# Side-chain swaps in a minibinder against a NusB/RsmB/TIM44 domain-containing protein

Target, a NusB/RsmB/TIM44 domain-containing protein from Acholeplasmataceae (possibly one domain of it): MEDKIARIKAMIYLYNADINNELDLDAKFIKEKCNDKLAYSIIIGTLMKLDSIDFLINKYITNYSLNRLNYVTRSIVRSATYELIYTDAKPEVVINTALDLCHEYTELEHGESSRLVNSLLDRIYKETKDGRS

Starting minibinder, 73 residues: MISFKEFADDKRMKKLISDLNEEVKSKDYEDALFLAELIKNIVKKMRSLISEEEFKKIYNYAEKIEKEVKKKQ

Co-folded model of the target and the binder:
Amino acid sequence: MEDKIARIKAMIYLYNADINNELDLDAKFIKEKCNDKLAYSIIIGTLMKLDSIDFLINKYITNYSLNRLNYVTRSIVRSATYELIYTDAKPEVVINTALDLCHEYTELEHGESSRLVNSLLDRIYKETKDGRS
Amino acid sequence: MISFKEFADDKRMKKLISDLNEEVKSKDYEDALFLAELIKNIVKKMRSLISEEEFKKIYNYAEKIEKEVKKKQ
Repeated sequence: MEDKIARIKAMIYLYNADINNELDLDAKFIKEKCNDKLAYSIIIGTLMKLDSIDFLINKYITNYSLNRLNYVTRSIVRSATYELIYTDAKPEVVINTALDLCHEYTELEHGESSRLVNSLLDRIYKETKDGRS
Repeated sequence: MISFKEFADDKRMKKLISDLNEEVKSKDYEDALFLAELIKNIVKKMRSLISEEEFKKIYNYAEKIEKEVKKKQ
């Protein structure tokens, strides 16, 4: 519950930064906008690794590109990818939360965003976990 | 420098180190400790993707800052 709220806050921050073309890393600015330590760490880590994260998303997304995702879905997959690769968060928790957020905030039609995100995040995790040792 | 993506991430890491330094200058010690630990955790996870020199440089710097800040609290 508390972790889901932090992930929502991170998603909202990244979404707003993305639509305003302000994805620059600025720890003081982020701290002033975000009072949750987990959300703060997810935002900082995602922005610090943004180019590597976007590369992985584009590598494993099928029939799409990162730029063709709507802004909310893009923010969800970016922050989830950060957590899967650069934290010790349980992958099933990260992925299931990302799917819940897609359902709650992005889906105009039943299931489409969730299926894409599930397939994408599962592939990213499986293809990168051996390199994390 | 071995690729454009690694160069761009290096620039962002340099920015994050600069932000850590600014937190120490401003005496925002709780924030500085949190950020230093976050940097250490991130660089540990990317250890296999960077040279041992780059890893030690970043990790040891963050550790040094943590120790210095703890002495001032």

The site on the target was mostly helical. Leu25, Ala27, Tyr40, Ile44, Met48 and Tyr86 offered nonpolar surface, interspersed with the charges of Lys28, Lys31, Lys37, Lys49 and Asp51. The binder met it with helices 1 and 2.

All structures and binding effects reported here were computed, not measured in a laboratory. Each variant was compared with the parent sequence, meaning the best design up to that point.

## 1. Binder positions 23, 30 and 35

The modelled interface after p.Glu23Tyr/p.Glu30Lys/p.Leu35Val was far less stable. No reliable pose emerged. In the parent, binder Glu23 (helix 1) and Leu35 (helix 2) only grazed the target, whereas Glu30 formed a salt bridge with target Lys37. Lysine there may have turned attraction into repulsion.

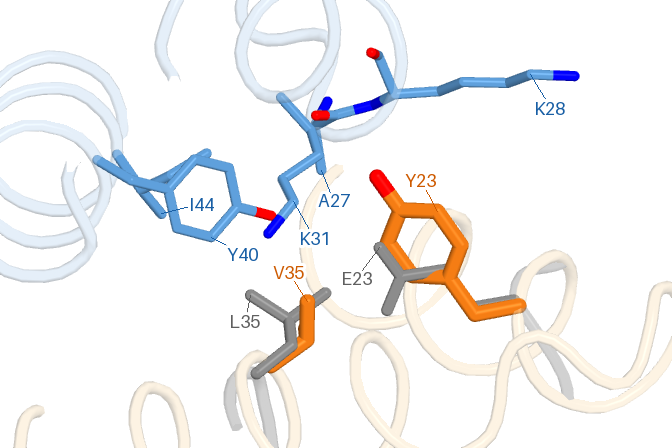
Swaps p.Glu23Tyr/p.Leu35Val, overlaid on the parent pose near target Ala27, Tyr40 and Ile44, with old side chains gray, new ones orange and target residues blue. The close-ups each come from a single predicted structure, whose polar contacts are dashed; some don't hold up in repeat predictions, and the text doesn't count them.

## 2. Binder positions 9, 30 and 31

All told, the p.Asp9Ser/p.Glu30Tyr/p.Asp31Tyr variant was predicted to bind much more weakly. It could not be placed with confidence. Binder Asp9 had rested against target Lys49, while Glu30 and Asp31 had paired with target Lys37 and Lys31, respectively. Removing these acids together plausibly left the lysine-rich surface poorly matched.

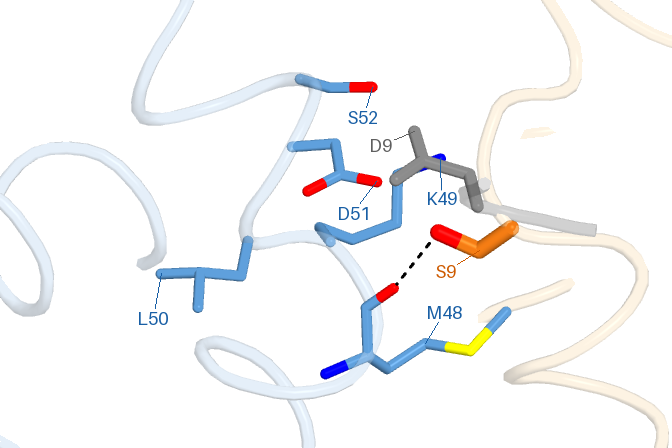
Swap p.Asp9Ser beside target Lys49, Asp51 and Ser52.

## 3. Binder positions 35 and 49

The p.Leu35Gln/p.Leu49Glu variant was expected to bind far less tightly than the parent sequence. Its pose was unresolved. Both swaps made helix 2 more polar, but binder Leu35 had only brushed target Ala27, Tyr40 and Ile44, and Leu49 had no persistent partner. Those contacts did not explain the decline.

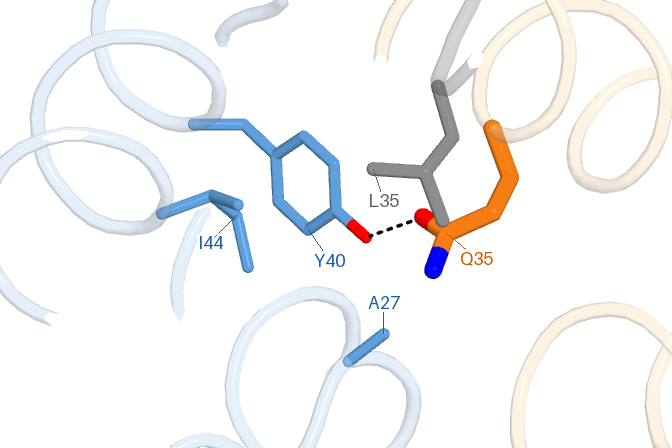
Swap p.Leu35Gln near target Ala27, Tyr40 and Ile44.

## 4. Binder positions 16 and 23

Following p.Leu16Met/p.Glu23Lys, the computed complex was much less stable. The binder found no dependable position. Its Leu16, on helix 1, had nestled against target Leu25, Ile44 and Met48. Flexible methionine may have fitted that patch less well, and the charge reversal at 23 may have been unwelcome near the target's lysines.

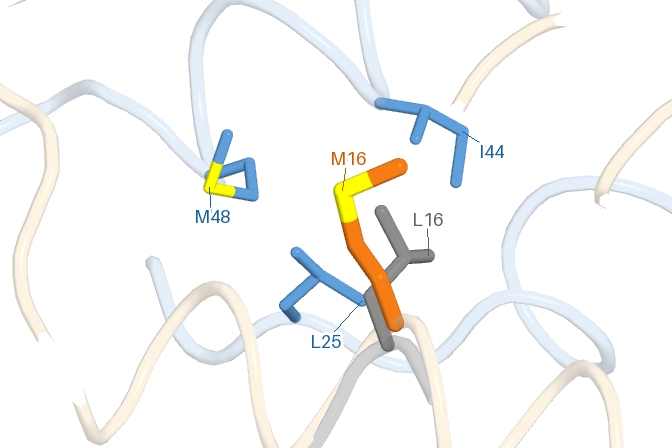
Swap p.Leu16Met, overlaid on the parent pose, with target Leu25, Ile44 and Met48.

## 5. Binder positions 9, 19 and 34

For the p.Asp9Gln/p.Asp19Asn/p.Phe34Leu variant, predicted affinity fell sharply. No trustworthy pose was obtained. Binder Phe34, on helix 2, had covered target Lys37, Tyr40 and Ser41, and leucine offered less surface for that role. The other swaps neutralized helix 1 acids beside target Lys49 and Ala27, so the cause could not be isolated.

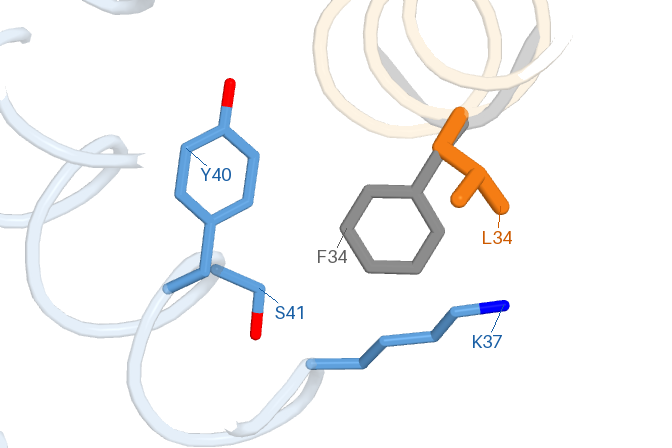
Swap p.Phe34Leu, overlaid on the parent pose, with target Lys37, Tyr40 and Ser41.

## 6. Binder positions 40, 42 and 48

Within helix 2, p.Lys40Leu/p.Ile42Ala/p.Ser48Lys strongly disfavored binding in the prediction. The binder's placement became uncertain. Its Ile42 had leaned on target Met48 and Tyr82, Ser48 had hydrogen-bonded to the backbone of target Gly131, and Lys40 had no lasting contact. Shortening isoleucine to alanine may have left a nonpolar gap.

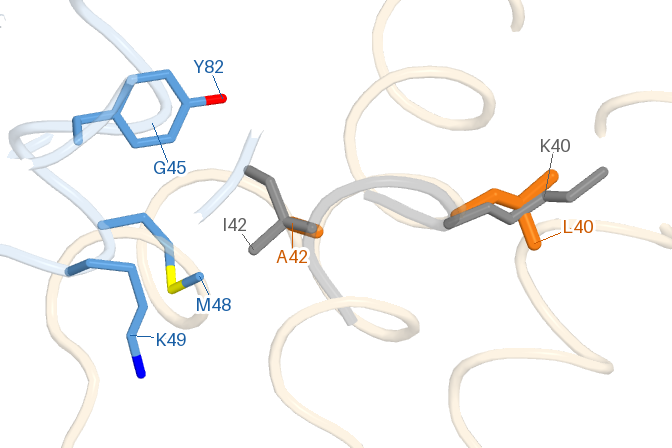
Swaps p.Lys40Leu/p.Ile42Ala, overlaid on the parent pose, with target Met48, Lys49 and Tyr82.

## 7. Binder positions 8 and 31

The modelled interface after p.Ala8Gln/p.Asp31Asn was more stable. Binder Ala8, on helix 1, had made no regular contact, but the longer Gln8 lay against target Asp51 and formed a backbone hydrogen bond with it. Binder Asn31 gave up the salt bridge to target Lys31, yet stayed against it and hydrogen-bonded to target Tyr40.

Binder Asp28 now paired with that lysine, and Leu35 settled onto target Ala27 and Tyr40. The wider contact plausibly explained the gain, although neither swap was tested alone. This variant became the parent sequence.

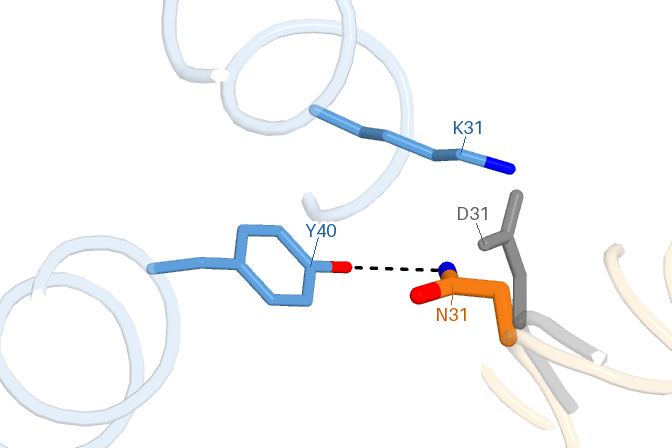
Swap p.Asp31Asn beside target Lys31 and Tyr40.

## 8. Binder positions 31, 38 and 46

All told, the p.Asn31Leu/p.Leu38Asn/p.Met46Asp variant was predicted to bind far more weakly. On helix 2, binder Leu31 kept its neighbors but lost the hydrogen bond to target Tyr40. Asn38 traded packing on target Ser41 and Ile44 for a hydrogen bond to Ser41. Asp46 gained salt bridges to target Lys49 and Arg132 and a hydrogen bond to Tyr86.

The new polar bonds apparently did not repay the loss of leucine and methionine packing, perhaps because burying polar groups costs them their bound water.

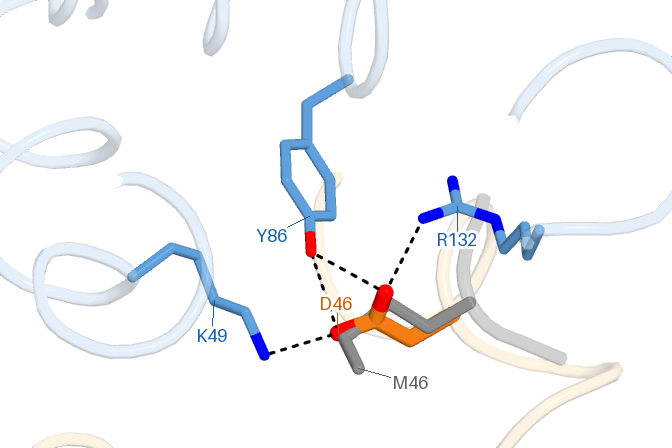
Swap p.Met46Asp with target Lys49, Tyr86 and Arg132.

## 9. Binder positions 4, 9 and 30

The p.Phe4Asp/p.Asp9Tyr/p.Glu30Lys variant was expected to bind much less tightly than the parent sequence. No convincing pose remained. Binder Phe4, in a loop, had scarcely met the target. Asp9, however, had formed a salt bridge with target Lys49 and hydrogen bonds with Asp51 and Ser52. Bulky tyrosine probably disrupted that network, while binder Lys30 again set a positive charge against target Lys37.

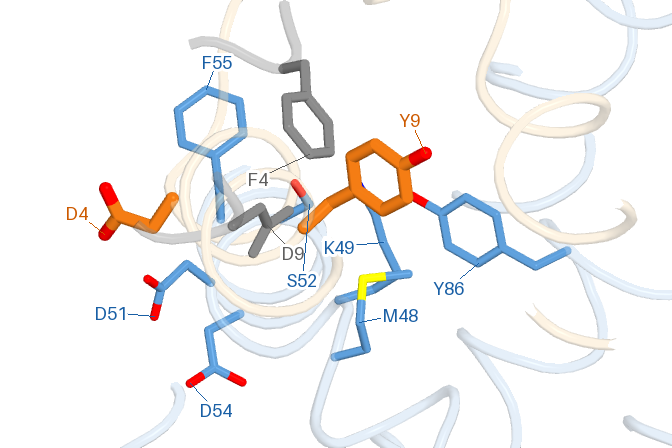
Swaps p.Phe4Asp/p.Asp9Tyr, overlaid on the parent pose, near target Lys49, Asp51 and Ser52.

## 10. Binder positions 9, 15 and 23

Following p.Asp9Glu/p.Lys15Val/p.Glu23Phe, the computed complex was far less stable. Its arrangement was undetermined. Glutamate preserved the charge at binder position 9 but may have been too long for aspartate's bonds. Binder Lys15 had hydrogen-bonded to the backbone of target Leu25, which a valine side chain cannot do, and Glu23 had only skimmed target Lys28.

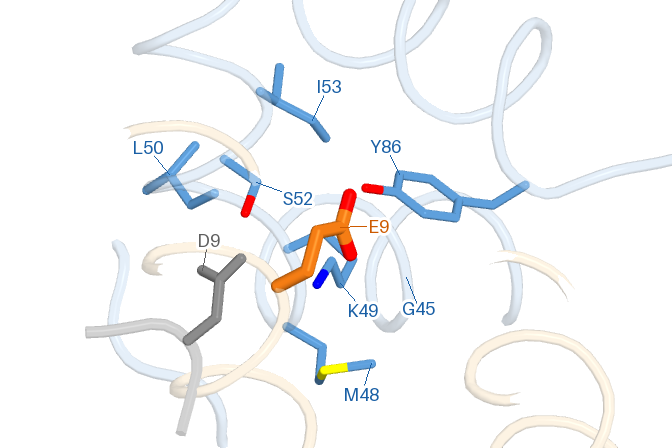
Swap p.Asp9Glu, overlaid on the parent pose, near target Met48, Lys49 and Ser52.

## 11. Binder positions 8, 9 and 30

For the p.Gln8Leu/p.Asp9Tyr/p.Glu30Lys variant, predicted affinity dropped steeply. Again there was no reliable pose. Binder Gln8 had lain against target Asp51, a charged neighbor ill suited to leucine. The other swaps were shared with variant 9, which suggested that losing the pairings with target Lys49 and Lys37 was a common cause.

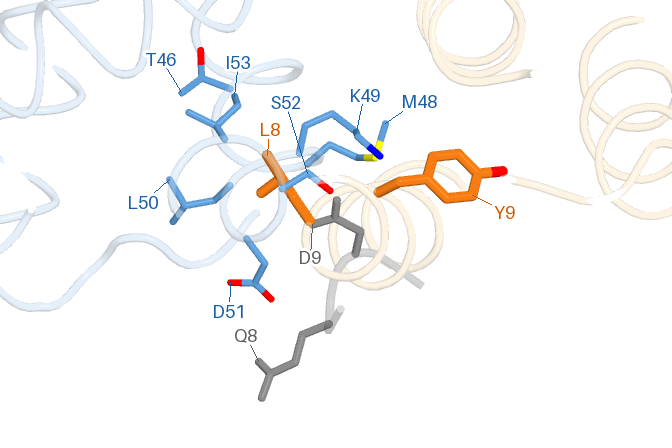
Swaps p.Gln8Leu/p.Asp9Tyr, overlaid on the parent pose, near target Lys49, Asp51 and Ser52.

## 12. Binder positions 19, 35 and 49

Within the binding region, p.Asp19Phe/p.Leu35Gln/p.Leu49Glu favored binding in the prediction. Binder Asp19 had hydrogen-bonded to the backbone of target Ala27 but sat near the like-charged Asp26. Phe19 instead spread across target Ala27, Lys28 and Lys31, plausibly using the lysines' hydrocarbon stems as packing surface. Binder Gln35 hydrogen-bonded to target Tyr40, and Glu49 reached target Lys49 through a salt bridge and Tyr86 through a hydrogen bond.

Binder Glu22 also paired with target Lys28, although Arg12 and Lys15 lost hydrogen bonds to the target backbone. The two helix 2 swaps had fared badly in variant 3, so their value seemed to depend on Phe19, the swaps inherited from variant 7, or both. This variant became the parent sequence.

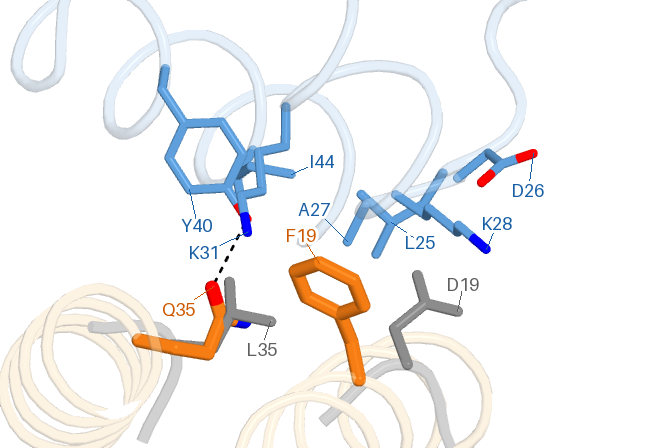
Swaps p.Asp19Phe/p.Leu35Gln with target Ala27, Lys28, Lys31 and Tyr40.

## 13. Binder positions 6, 31 and 45

The modelled interface after p.Glu6Asn/p.Asn31Asp/p.Lys45Gly gained stability. Binder loop position 6 had no consistent partner before or after. Asp31 restored the salt bridge with target Lys31, at no cost in hydrogen bonding because Asn31 had already lost its bond to target Tyr40. Binder Gly45, on helix 2, gave up lysine's packing on target Tyr86 and Thr87 and its salt bridge to Asp88.

Some helix 1 packing on target Met48 and Asp51 also disappeared. The restored charge pair may have helped, but the contacts did not fully account for the gain. This variant became the parent sequence.

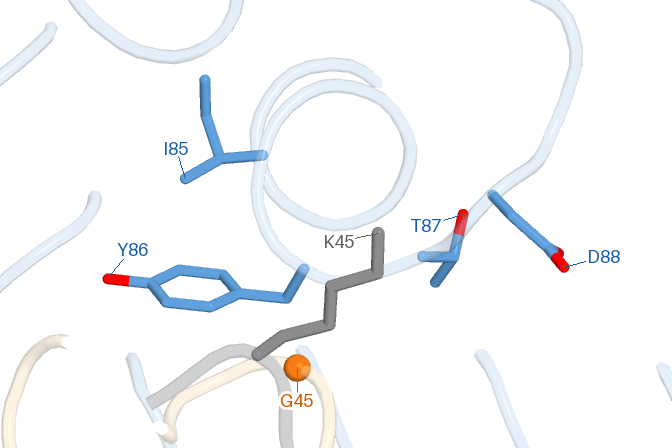
Swap p.Lys45Gly beside target Ile85, Tyr86, Thr87 and Asp88.

## 14. Binder positions 13 and 34

All told, the p.Met13Val/p.Phe34Thr variant was predicted to bind much more weakly. Binder Val13 still touched target Met48, but Thr34 kept only target Lys37 and lost Tyr40. Binder Arg12 lost its salt bridge to target Asp51, and Leu16 came away from target Leu25, despite new helix 1 contacts with target Met48. Together with variant 5, this suggested a need for a large ring at 34, though neither variant isolated it.

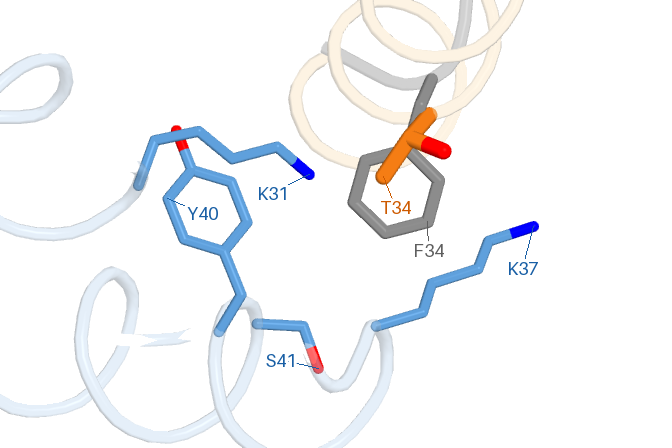
Swap p.Phe34Thr with target Lys37, Tyr40 and Ser41.

## 15. Binder positions 9, 12 and 49

The p.Asp9Leu/p.Arg12Tyr/p.Glu49Phe variant was expected to bind far less tightly than the parent sequence. It had no well-defined pose. Binder Asp9 and Glu49 had both paired with target Lys49, and Arg12 had paired with target Asp51 while lying across Leu25 and Met48. The uncharged replacements could form no salt bridges, which probably outweighed any added packing.

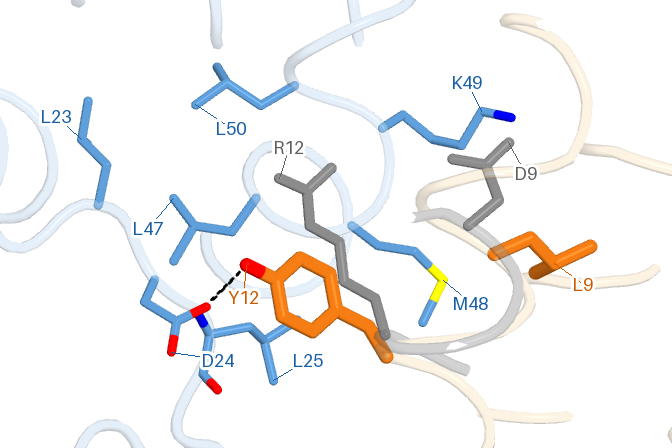
Swaps p.Asp9Leu/p.Arg12Tyr near target Leu25, Met48 and Lys49.

## 16. Binder positions 8, 35 and 49

Following p.Gln8Ala/p.Gln35Leu/p.Glu49Leu, the computed complex was much less stable. No dependable pose was found. These reversions removed the side chains bonded to target Tyr40, Lys49 and Tyr86, while binder Gln8 had only grazed target Asp51. Phe19 was still present, so it was apparently insufficient without the polar residues, which had themselves helped only in some backgrounds.

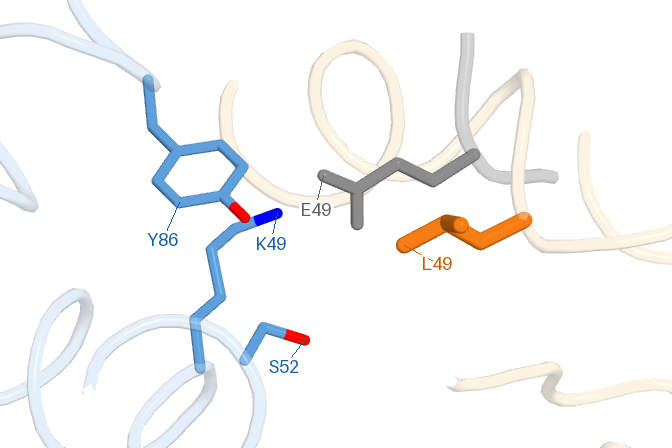
Swap p.Glu49Leu with target Lys49, Ser52 and Tyr86.

## 17. Binder positions 8, 19 and 38

For the p.Gln8Met/p.Phe19Met/p.Leu38His variant, predicted affinity declined greatly. The binder could not be confidently positioned. Its position 8 was peripheral, but Met19 lacked the ring that had covered target Ala27, Lys28 and Lys31. Binder Leu38 had fitted against target Tyr40, Ser41 and Ile44, where histidine, like asparagine earlier, may have been too polar.

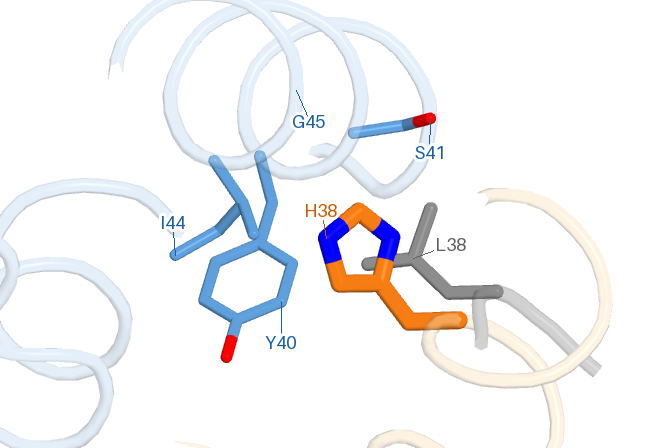
Swap p.Leu38His with target Tyr40, Ser41 and Ile44.

## 18. Binder positions 4, 23 and 28

Taken together, p.Phe4Ala/p.Glu23Asp/p.Asp28Tyr strongly disfavored binding in the prediction. Binder Asp23 kept glutamate's salt bridge to target Lys31, and loop positions 4 and 28 had no sustained target contact before or after. Binder Met46 lost its packing on target Lys49, while Gln8 and Gln35 gained some on target Asp51 and Tyr40. These modest shifts did not explain so large a decline.

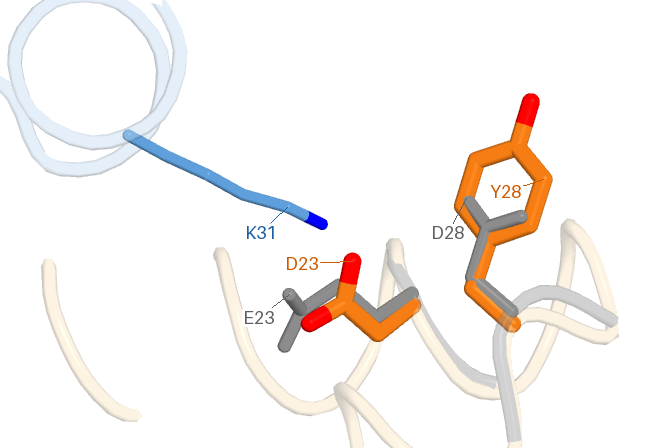
Swaps p.Glu23Asp/p.Asp28Tyr with target Lys31.

## Final design and the target's preferences

Variant 13 was the best design overall, with a confidently modelled interface and far better predicted binding than the start. Its net changes were p.Glu6Asn/p.Ala8Gln/p.Asp19Phe/p.Leu35Gln/p.Lys45Gly/p.Leu49Glu.

Final sequence: MISFKNFQDDKRMKKLISFLNEEVKSKDYEDALFQAELIKNIVKGMRSEISEEEFKKIYNYAEKIEKEVKKKQ

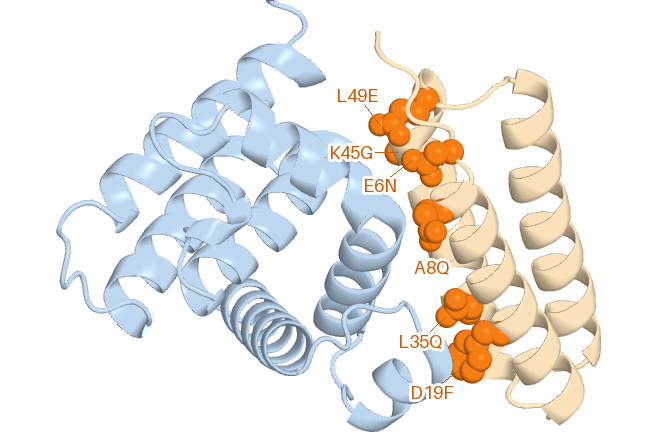
The final complex, with the target pale blue, the binder pale orange and side chains that differ from the start as orange spheres.

Because swaps were always combined, preferences at single positions remained inferences. The predictions favored a nonpolar center, with binder Met13, Leu16, Leu38 and Met46 covering target Leu25, Ile44 and Met48. They also favored aromatic rings, with binder Phe19 over target Ala27, Lys28 and Lys31, and binder Phe34 against target Lys37 and Tyr40.

Around this center, they favored complementary charges. Binder Asp9 and Glu49 paired with target Lys49, binder Glu22 with target Lys28, binder Glu23 and Asp31 with target Lys31, and binder Arg12 with target Asp51. Binder Gln35 and Glu49 added hydrogen bonds to target Tyr40 and Tyr86, but appeared useful only in the later background that included Phe19.

The predictions argued against variants that replaced binder Asp9 or Glu30, put lysine opposite the target's lysines, shrank Phe34 or made position 38 polar, even where a new hydrogen bond formed in exchange.